Sequence changes in a minibinder modelled against futalosine hydrolase

The starting design was a 94-residue minibinder that lay with its first strand along an exposed strand of its target, futalosine hydrolase from Chitinophagaceae. Both the structures and the verdicts on whether a change strengthened, weakened or preserved binding came from computation, with nothing measured.

The target sequence was MKVLITAATLPEIKPLVDWLEDQGAMNGTEIKVLITGIGMFSTAYQLGRHLAADRPDLAIQAGIAGAFRRDWAIGDTVLVKQEVLGDLGAEDNGTHRDLFEIGLWPYDMPPFTHHHLINTLDQLPAAALQLPQGSGVTVNTVSGSAATISRLEQKYQPDLESMEGAAFHYCCLREDIPFLQLRTISNYVEVRDKSKWNIPLAINNLNNTLRSLLQEL

The binder began as QVTVQYNEGPFSTRAEAEELKRETERVASRALAEARRRSPRGLRGRAEVKIEEWKDPDGRKKYDVKIYLINAGSIVNSAVDRFLISYRRRRAAQ

Computed backbone of the complex, before any changes:
């Protein structure tokens, strides 16, 4: 079995890499970790080229994210089932319109379903089934103003925000690769207050969950 | 077996790709030696750096530098990651 794990940065996945290196063999499972860089463009480029050359049996994106939902705690790991592009579009008199709304993309533009990048994988490992499931919005600018946050909430009703999720879903859906996106909440999406962020906790919990998932495969 | 991968590029000249390959190999080799000094019974990992040549639609040669850190261990993985971050910053400033 070939598993590709992708992360925007090494620090987000380094505890897992260290653990895998210490464990040795994983029952004939080959694990590759691709560091894509931060953001949608870097993720799509690096992943697209990788998948063309070396197709995995399963792709896993791992990272941290900001939560819109207040009933999720900092440190909670979630399975992201669908993605939308939060800021790819046009602004007209302060109104954001995505590429579907302005007609540059047809309603049935592959690989979108109802304008969303939906994961349709039916058989999940038990470790993934136990996770809360939710929806992500992908942005090129981390949201920090009340106006931007309100727009995303009203338009897409997302559970979390990342900078890479939609690119990962897009590439895997286009290439017909089974995939999982795992995100651990490092902060709430709010008017900027970094004093409440807990990146170390989020990375720790992300990597513990990934370890449990890989042991099951 | 765990492999950490990076792909750097595209480069317009082979000389640029060869320079990055040499610098990456130096950083990895020094980090591997340090890792072995700190843990003689530790990982027996390696770093492989390869140049992939391809042609753009205009027929111009382009080059990628593919970096594979194969069971290389924490010291090596961190050293190469930090080097690449610094390299990208220096290249962007040129």
């Amino acid at each position: 079995m070939k598993v590709l794990i992708t992360a925007a940065t090494l620090p987000e996945i380094k505890p897992l890499v260290d653990w895998l290196e210490d464990q040795g063999a994983m029952n004939g499972t080959e694990i590759k970790v691709l560091i894509t860089g931060i953001g949608m463009f870097s993720t799509a480029y690096q992943l697209g080229r990788h998948l063309a050359a070396d197709r995995p049996d399963l792709a896993i994106q791992a990272g941290i994210a900001g939560a819109f939902r207040r009933d999720w705690a900092i440190g909670d790991t979630v399975l992201v089932k669908q993605e939308v592009l939060g800021d790819l579009g046009a602004e007209d008199n302060g109104t954001h319109r995505d590429l579907f709304e302005i007609g540059l993309w047809p309603y049935d533009m592959p690989p979108f379903t109802h304008h969303h990048l939906i994961n349709t994988l039916d058989q999940l490992p038990a470790a993934a089934l136990q996770l809360p499931q939710g929806s992500g919005v992908t942005v090129n600018t981390v949201s920090g103003s009340a106006a931007t946050i309100s727009r995303l909430e009203q338009k897409y009703q997302p559970d979390l925000e990342s900078m890479e999720g939609a690119a990962f879903h897009y590439c895997c859906l286009r290439e017909d690769i089974p995939f999982l996106q795992l995100r651990t909440i490092s902060n709430y999406v709010e008017v900027r207050d970094k004093s409440k962020w807990n990146i170390p906790l989020a990375i720790n919990n992300l990597n513990n969950t990934l370890r449990s998932l890989l042991q099951e495969l | 077996q765990v492999t950490v991968q990076y792909n750097e590029g595209p480069f317009s000249t082979r000389a640029e790709a060869e320079e990055l390959k040499r610098e990456t190999e130096r950083v990895a080799s020094r980090a591997l030696a340090e890792a072995r000094r700190r843990s003689p019974r530790g990982l027996r990992g390696r770093a492989e750096v390869k140049i992939e040549e391809w042609k753009d639609p205009d027929g111009r040669k382009k080059y990628d530098v593919k970096i594979y850190l194969i069971n290389a261990g924490s010291i090596v993985n961190s050293a190469v990651d930090r080097f690449l971050i610094s390299y990208r910053r220096r290249r962007a400033a040129q």

The binder's Thr3 and Gln5 paired through backbone hydrogen bonds with the target's Ile31, Val33 and Ile35. Beside them, binder Val2 rested on target Leu20 and Glu21, Val4 on Val17 and Ile35, and Tyr6 on Ile35. On one flank, a loop and the second helix of the binder met the target's Leu10, Lys14 and Glu21. On the other, binder Asn7 hydrogen bonded to target Gln46, while binder Glu52 and Asp64 formed salt bridges with target Arg49. Each new design was made from the best one so far, the parent sequence, and compared with it.

The first replacement was Asn71 to Met, in a binder loop, and the modelled interaction got stronger. Asparagine had only grazed the target's Glu21, whereas methionine lay against it. Glutamate has a short hydrocarbon stretch beneath its charge, which a flexible nonpolar side chain could plausibly cover. A backbone hydrogen bond also appeared between binder Gln1 and target Ile31, extending the strand pairing. Met71 was kept.

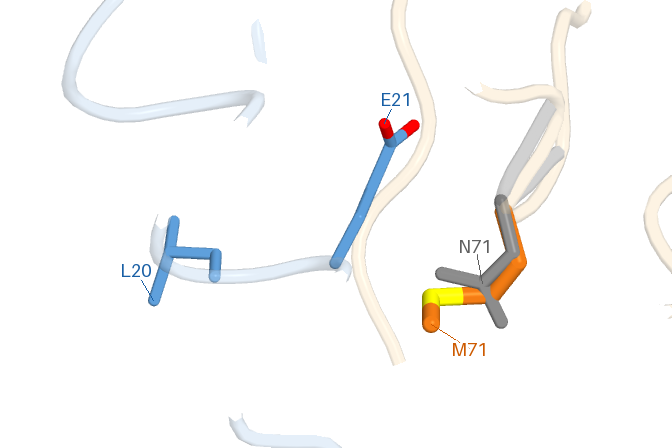
Binder Asn71 to Met beside target Leu20 and Glu21, with the old side chain gray, the new one orange and the target's residues blue. In every panel, a dashed line is a polar contact in that particular model; a bond that most other predictions lack is treated as absent in the text.

The next design combined Gln1 to Glu, Gln5 to Met and Ser78 to Asn, and it strengthened the predicted interaction again. At the binder's tip, Glu1 held the same backbone bond to target Ile31. In the first strand, Gln5 had packed only on target Leu34, but Met5 also reached Lys32 and His50 while preserving the pairing. In the second helix, Asn78 settled against target Lys14, which serine had hardly touched. Broader packing was a reasonable explanation, though no single replacement could be credited. All three entered the parent sequence.

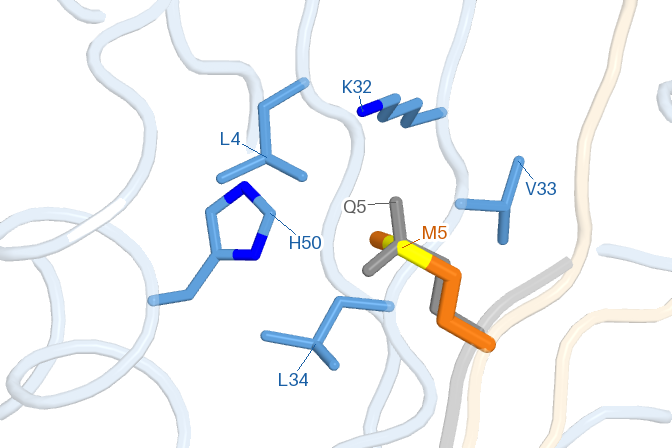
Binder Gln5 to Met among target Lys32, Val33, Leu34 and His50.

With Arg41 to Lys, the modelled interaction stayed about the same. Neither side chain at this binder loop position made lasting contact with the target, and the positive charge was conserved. The parent sequence kept Arg41.

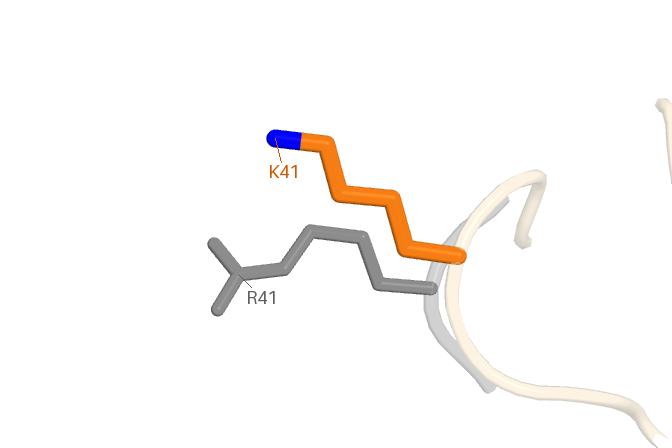
Binder Arg41 to Lys, with no target residue near enough to be drawn.

Replacing Met5 with Tyr made the modelled interaction much weaker. Tyrosine maintained the backbone bonds and still lay on target Leu34 and His50, but it no longer packed on Lys32, and the neighboring binder Val4 lost its contact with target Ile35. A broad, rigid ring probably could not follow this surface as methionine did, and may have nudged the strand out of place. Met5 stayed.

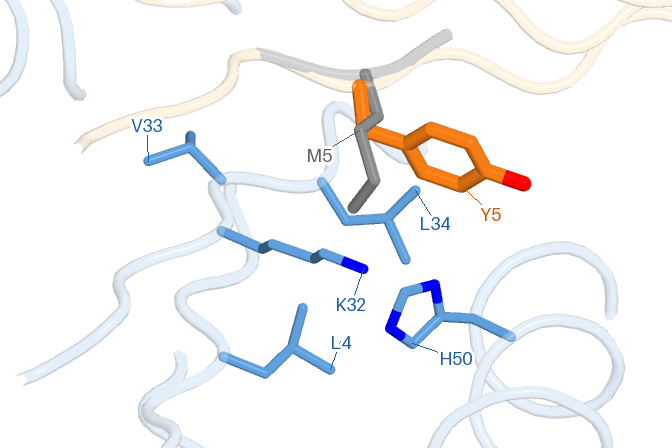
Binder Met5 to Tyr near target Lys32, Val33, Leu34 and His50.

Leu43 to Val, Asn77 to Pro and Asn78 to His were then tried together, and the predicted interaction was far weaker. The binder could no longer be placed reliably on the target, so there were no new contacts to read. In the parent sequence, loop residue Leu43 had brushed target Glu21, Asn77 had hydrogen bonded to it, and Asn78 had rested on target Lys14. Proline was a natural suspect, since it cannot make that side-chain bond and tends to disrupt helices, but it was never tested alone. The design was dropped.

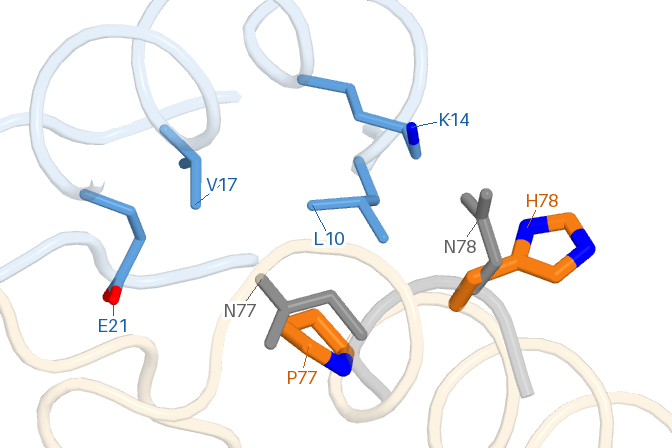
Binder Asn77 to Pro and Asn78 to His facing target Leu10, Lys14, Val17 and Glu21.

Asp81 to Glu, in the binder's second helix, weakened the modelled interaction. Both residues leaned on target Leu10, so the contacts did not explain the loss. Perhaps the longer acid was harder to accommodate beside a nonpolar residue. Aspartate remained.

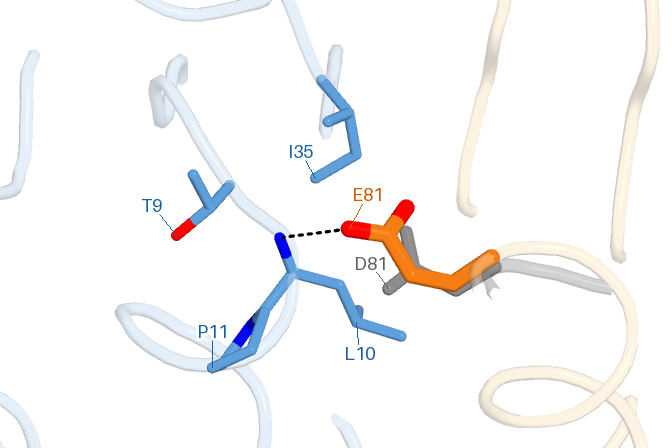
Binder Asp81 to Glu near target Thr9, Leu10, Pro11 and Ile35.

In the binder's second strand, Trp54 to Leu gave a stronger modelled interaction. Tryptophan had barely reached target Arg49, while leucine packed against it. A smaller nonpolar group may have fitted more easily beside the arginine's hydrocarbon stem. Leu54 joined the parent sequence.

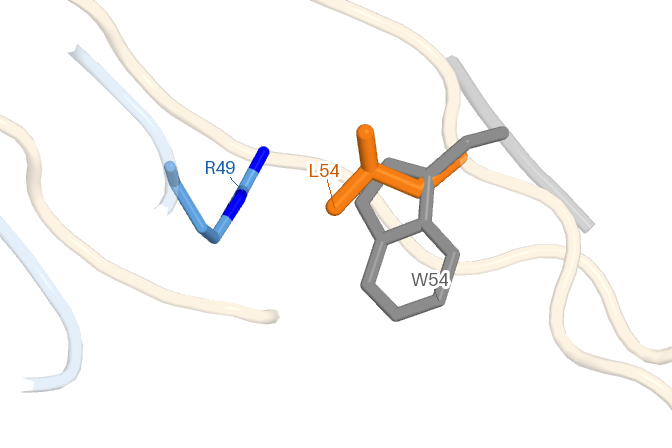
Binder Trp54 to Leu next to target Arg49.

A design carrying Met5 to Gln, Leu54 to Trp and Met71 to Gln weakened the predicted interaction sharply. Gln5 kept its backbone bonds but gave up the packing on target Lys32, Leu34 and His50. Binder Glu1 also lost its bond to target Ile31, and binder Val4 came away from target Ile35. The other positions stayed engaged: Trp54 this time packed on target Arg49, and Gln71 lay on target Glu21 and hydrogen bonded to its backbone. The lost contacts pointed toward the first strand, although the blame could not be divided. Nothing was carried forward.

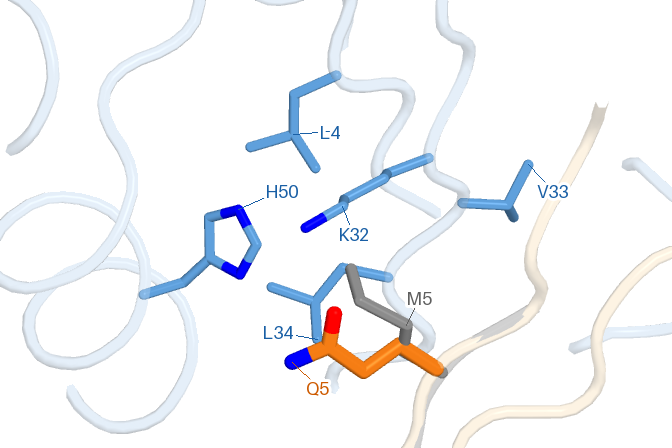
Binder Met5 to Gln opposite target Lys32, Val33, Leu34 and His50.

Gly73 to Ser left the modelled interaction essentially unchanged. This binder loop residue bonded to target Glu21 through its backbone, which serine could do equally well, and the added side chain found no new partner. Gly73 was retained.

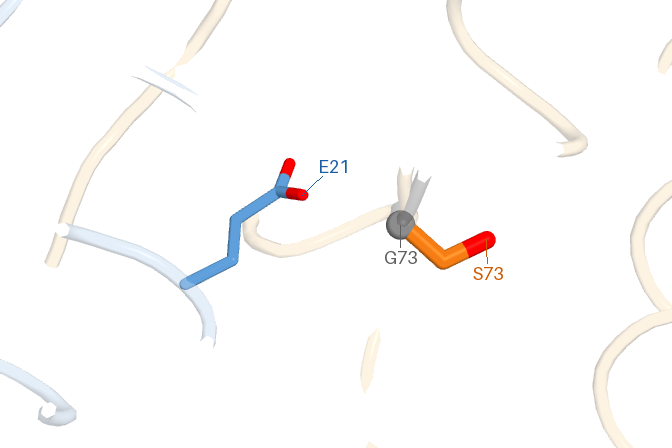
Binder Gly73 to Ser beside target Glu21.

After Val4 to Ile, the predicted interaction was also much as before. Both side chains packed on target Val17 and Ile35. Both are nonpolar and branch close to the backbone, which suits a strand, and the extra carbon apparently added little. The parent sequence kept valine.

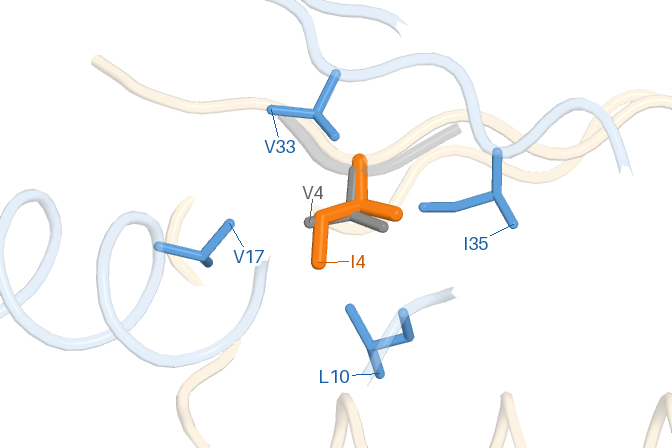
Binder Val4 to Ile among target Leu10, Val17, Val33 and Ile35.

The combination of Asn7 to Asp, Met71 to Asn and Asn78 to Ser produced a weaker modelled interaction. At the end of the binder's first strand, Asp7 kept the backbone bond to target Gln46 but lost the side-chain bond that asparagine had made. Asn71 and Ser78 went back to skimming target Glu21 and Lys14, respectively. The loss agreed with the earlier gain from Met71 alone, but any of the three could have contributed, and all were discarded.

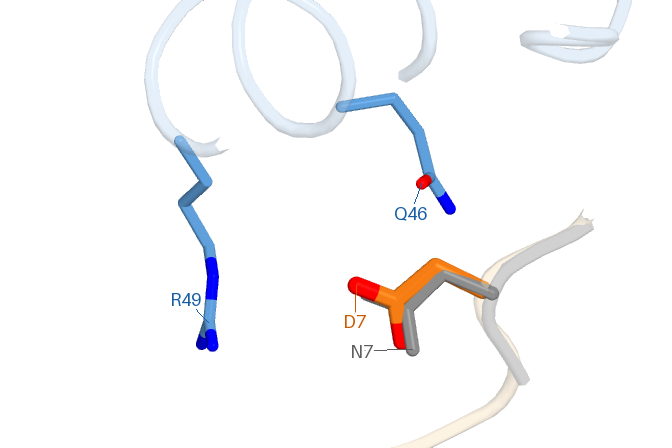
Binder Asn7 to Asp near target Gln46 and Arg49.

With Glu1 to Gly, Asn7 to Arg and Asn78 to Thr, the modelled interaction got stronger. Gly1 still paired with target Ile31, a bond that needs no side chain. Arg7 kept the backbone bond to target Gln46, lost the side-chain one, and packed on target Arg49 despite their like charges. Thr78 only brushed target Leu10 and Lys14. Meanwhile, binder Leu54 stopped packing on Arg49 and binder Asp64 lost its salt bridge to it. Arginines can stack on each other, which may have helped, but these contacts offered no clear account of the gain. The design became the parent sequence.

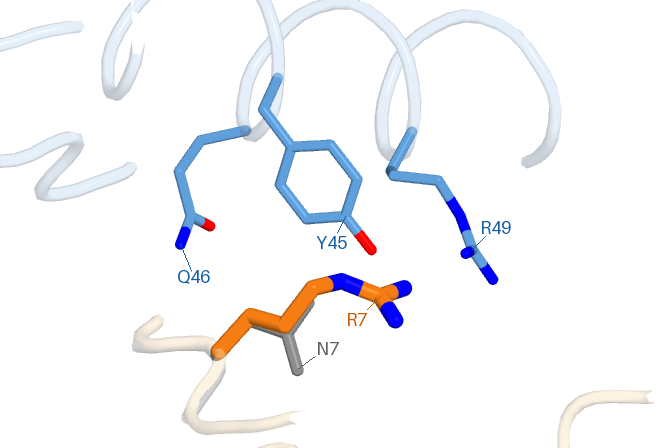
Binder Asn7 to Arg alongside target Tyr45, Gln46 and Arg49.

Next came Met5 to Arg, Arg7 to Glu and Gly73 to Asn, which left the predicted interaction far weaker. No dependable bound arrangement emerged. The binder had given up methionine's packing on target Lys32, Leu34 and His50, reversed the charge beside target Arg49, and altered the loop at target Glu21. A charged residue over Leu34 may have been costly, but the cause remained unresolved. The parent sequence stood.

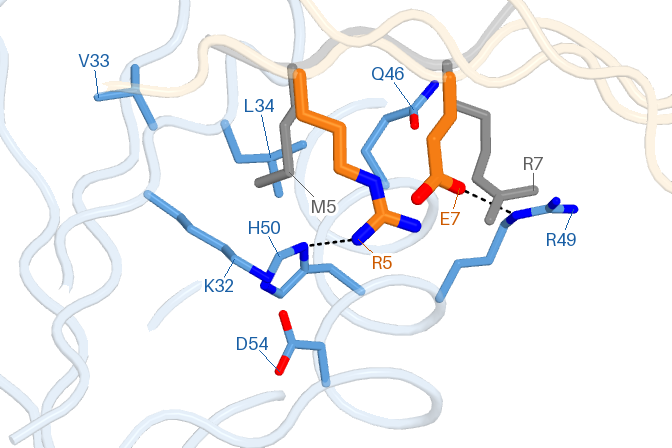
Binder Met5 to Arg and Arg7 to Glu facing target Lys32, Leu34, Gln46, Arg49 and His50.

Val4 to Leu, Met5 to Lys and Leu54 to Gly together caused a large weakening of the modelled interaction. Leu4 packed on target Leu10, Val33 and Ile35 but left Val17. Lys5 kept the strand pairing and the contact with target Leu34, and hydrogen bonded to His50, but no longer packed on Lys32. Gly54 made no steady contact. Binder Asp64 regained its salt bridge with target Arg49, while binder Lys62 brought a like charge close to it. Repulsion between binder Lys5 and target Lys32, or a strand loosened by glycine, could each have mattered. The design was set aside.

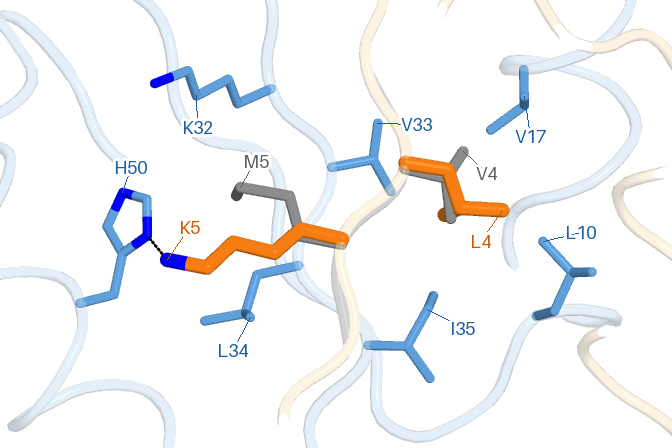
Binder Val4 to Leu and Met5 to Lys near target Val17, Lys32, Leu34, Ile35 and His50.

Leu54 to Met made no appreciable difference to the predicted interaction. In this background both residues only grazed target Arg49, and the return of binder Asp64's salt bridge brought no evident benefit. Leucine stayed.

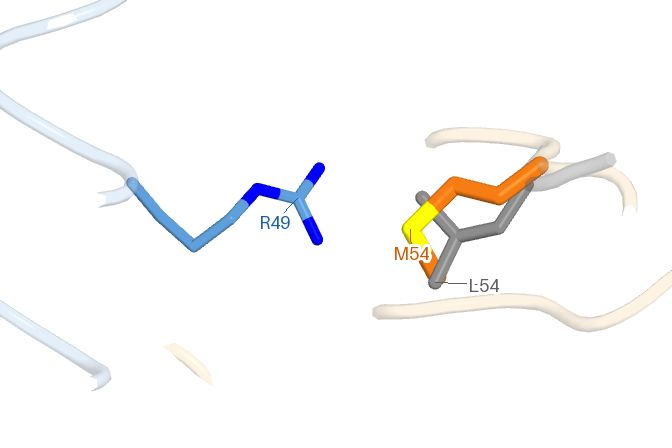
Binder Leu54 to Met beside target Arg49.

When Arg7 was changed to Tyr, the modelled interaction held roughly level. Tyrosine preserved the backbone bond to target Gln46 and, in place of lying on Arg49, packed on target Leu34 and His50 and hydrogen bonded to the histidine. Binder Asp64 gained a salt bridge with Arg49 as binder Glu52 lost one. The gains and losses seemed to cancel, and Arg7 was kept.

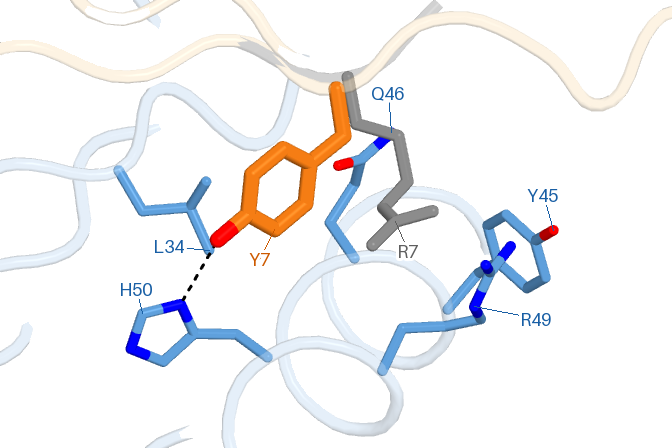
Binder Arg7 to Tyr among target Leu34, Gln46, Arg49 and His50.

The best design overall therefore differed from the start by Gly1, Met5, Arg7, Leu54, Met71 and Thr78. Its interface was predicted with confidence, and its modelled interaction was far stronger than that of the starting design.

Its sequence was GVTVMYREGPFSTRAEAEELKRETERVASRALAEARRRSPRGLRGRAEVKIEELKDPDGRKKYDVKIYLIMAGSIVNTAVDRFLISYRRRRAAQ

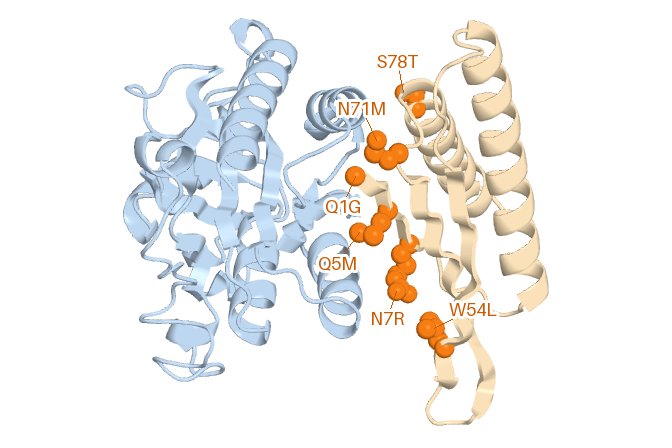
The whole final complex, with the target pale blue, the binder pale orange and the side chains that differ from the start as orange spheres.

Taken together, the predictions favored a binder whose first strand paired with target Ile31, Val33 and Ile35 and carried well-fitted nonpolar side chains. That meant valine or isoleucine at binder position 4, against target Val17 and Ile35, and flexible methionine at position 5, across target Lys32, Leu34 and His50. Every design that replaced Met5 fared much worse, although only tyrosine was tested alone. At position 7, arginine and tyrosine served about equally, each keeping the backbone bond to target Gln46. Near target Arg49, leucine or methionine was preferred at position 54, and extra salt bridges did not reliably signal improvement.

On the opposite flank, the predictions favored methionine at binder position 71 against target Glu21, and the better designs preserved hydrogen bonds from Ala72, Gly73 and Asn77 to that glutamate and from Ser74 to target Lys14. They argued against a bulky ring at position 5 and against lengthening Asp81 to glutamate beside target Leu10. With less certainty, because those replacements came in combinations, they also argued against polar or charged residues at position 5, glycine at position 54 and proline at position 77.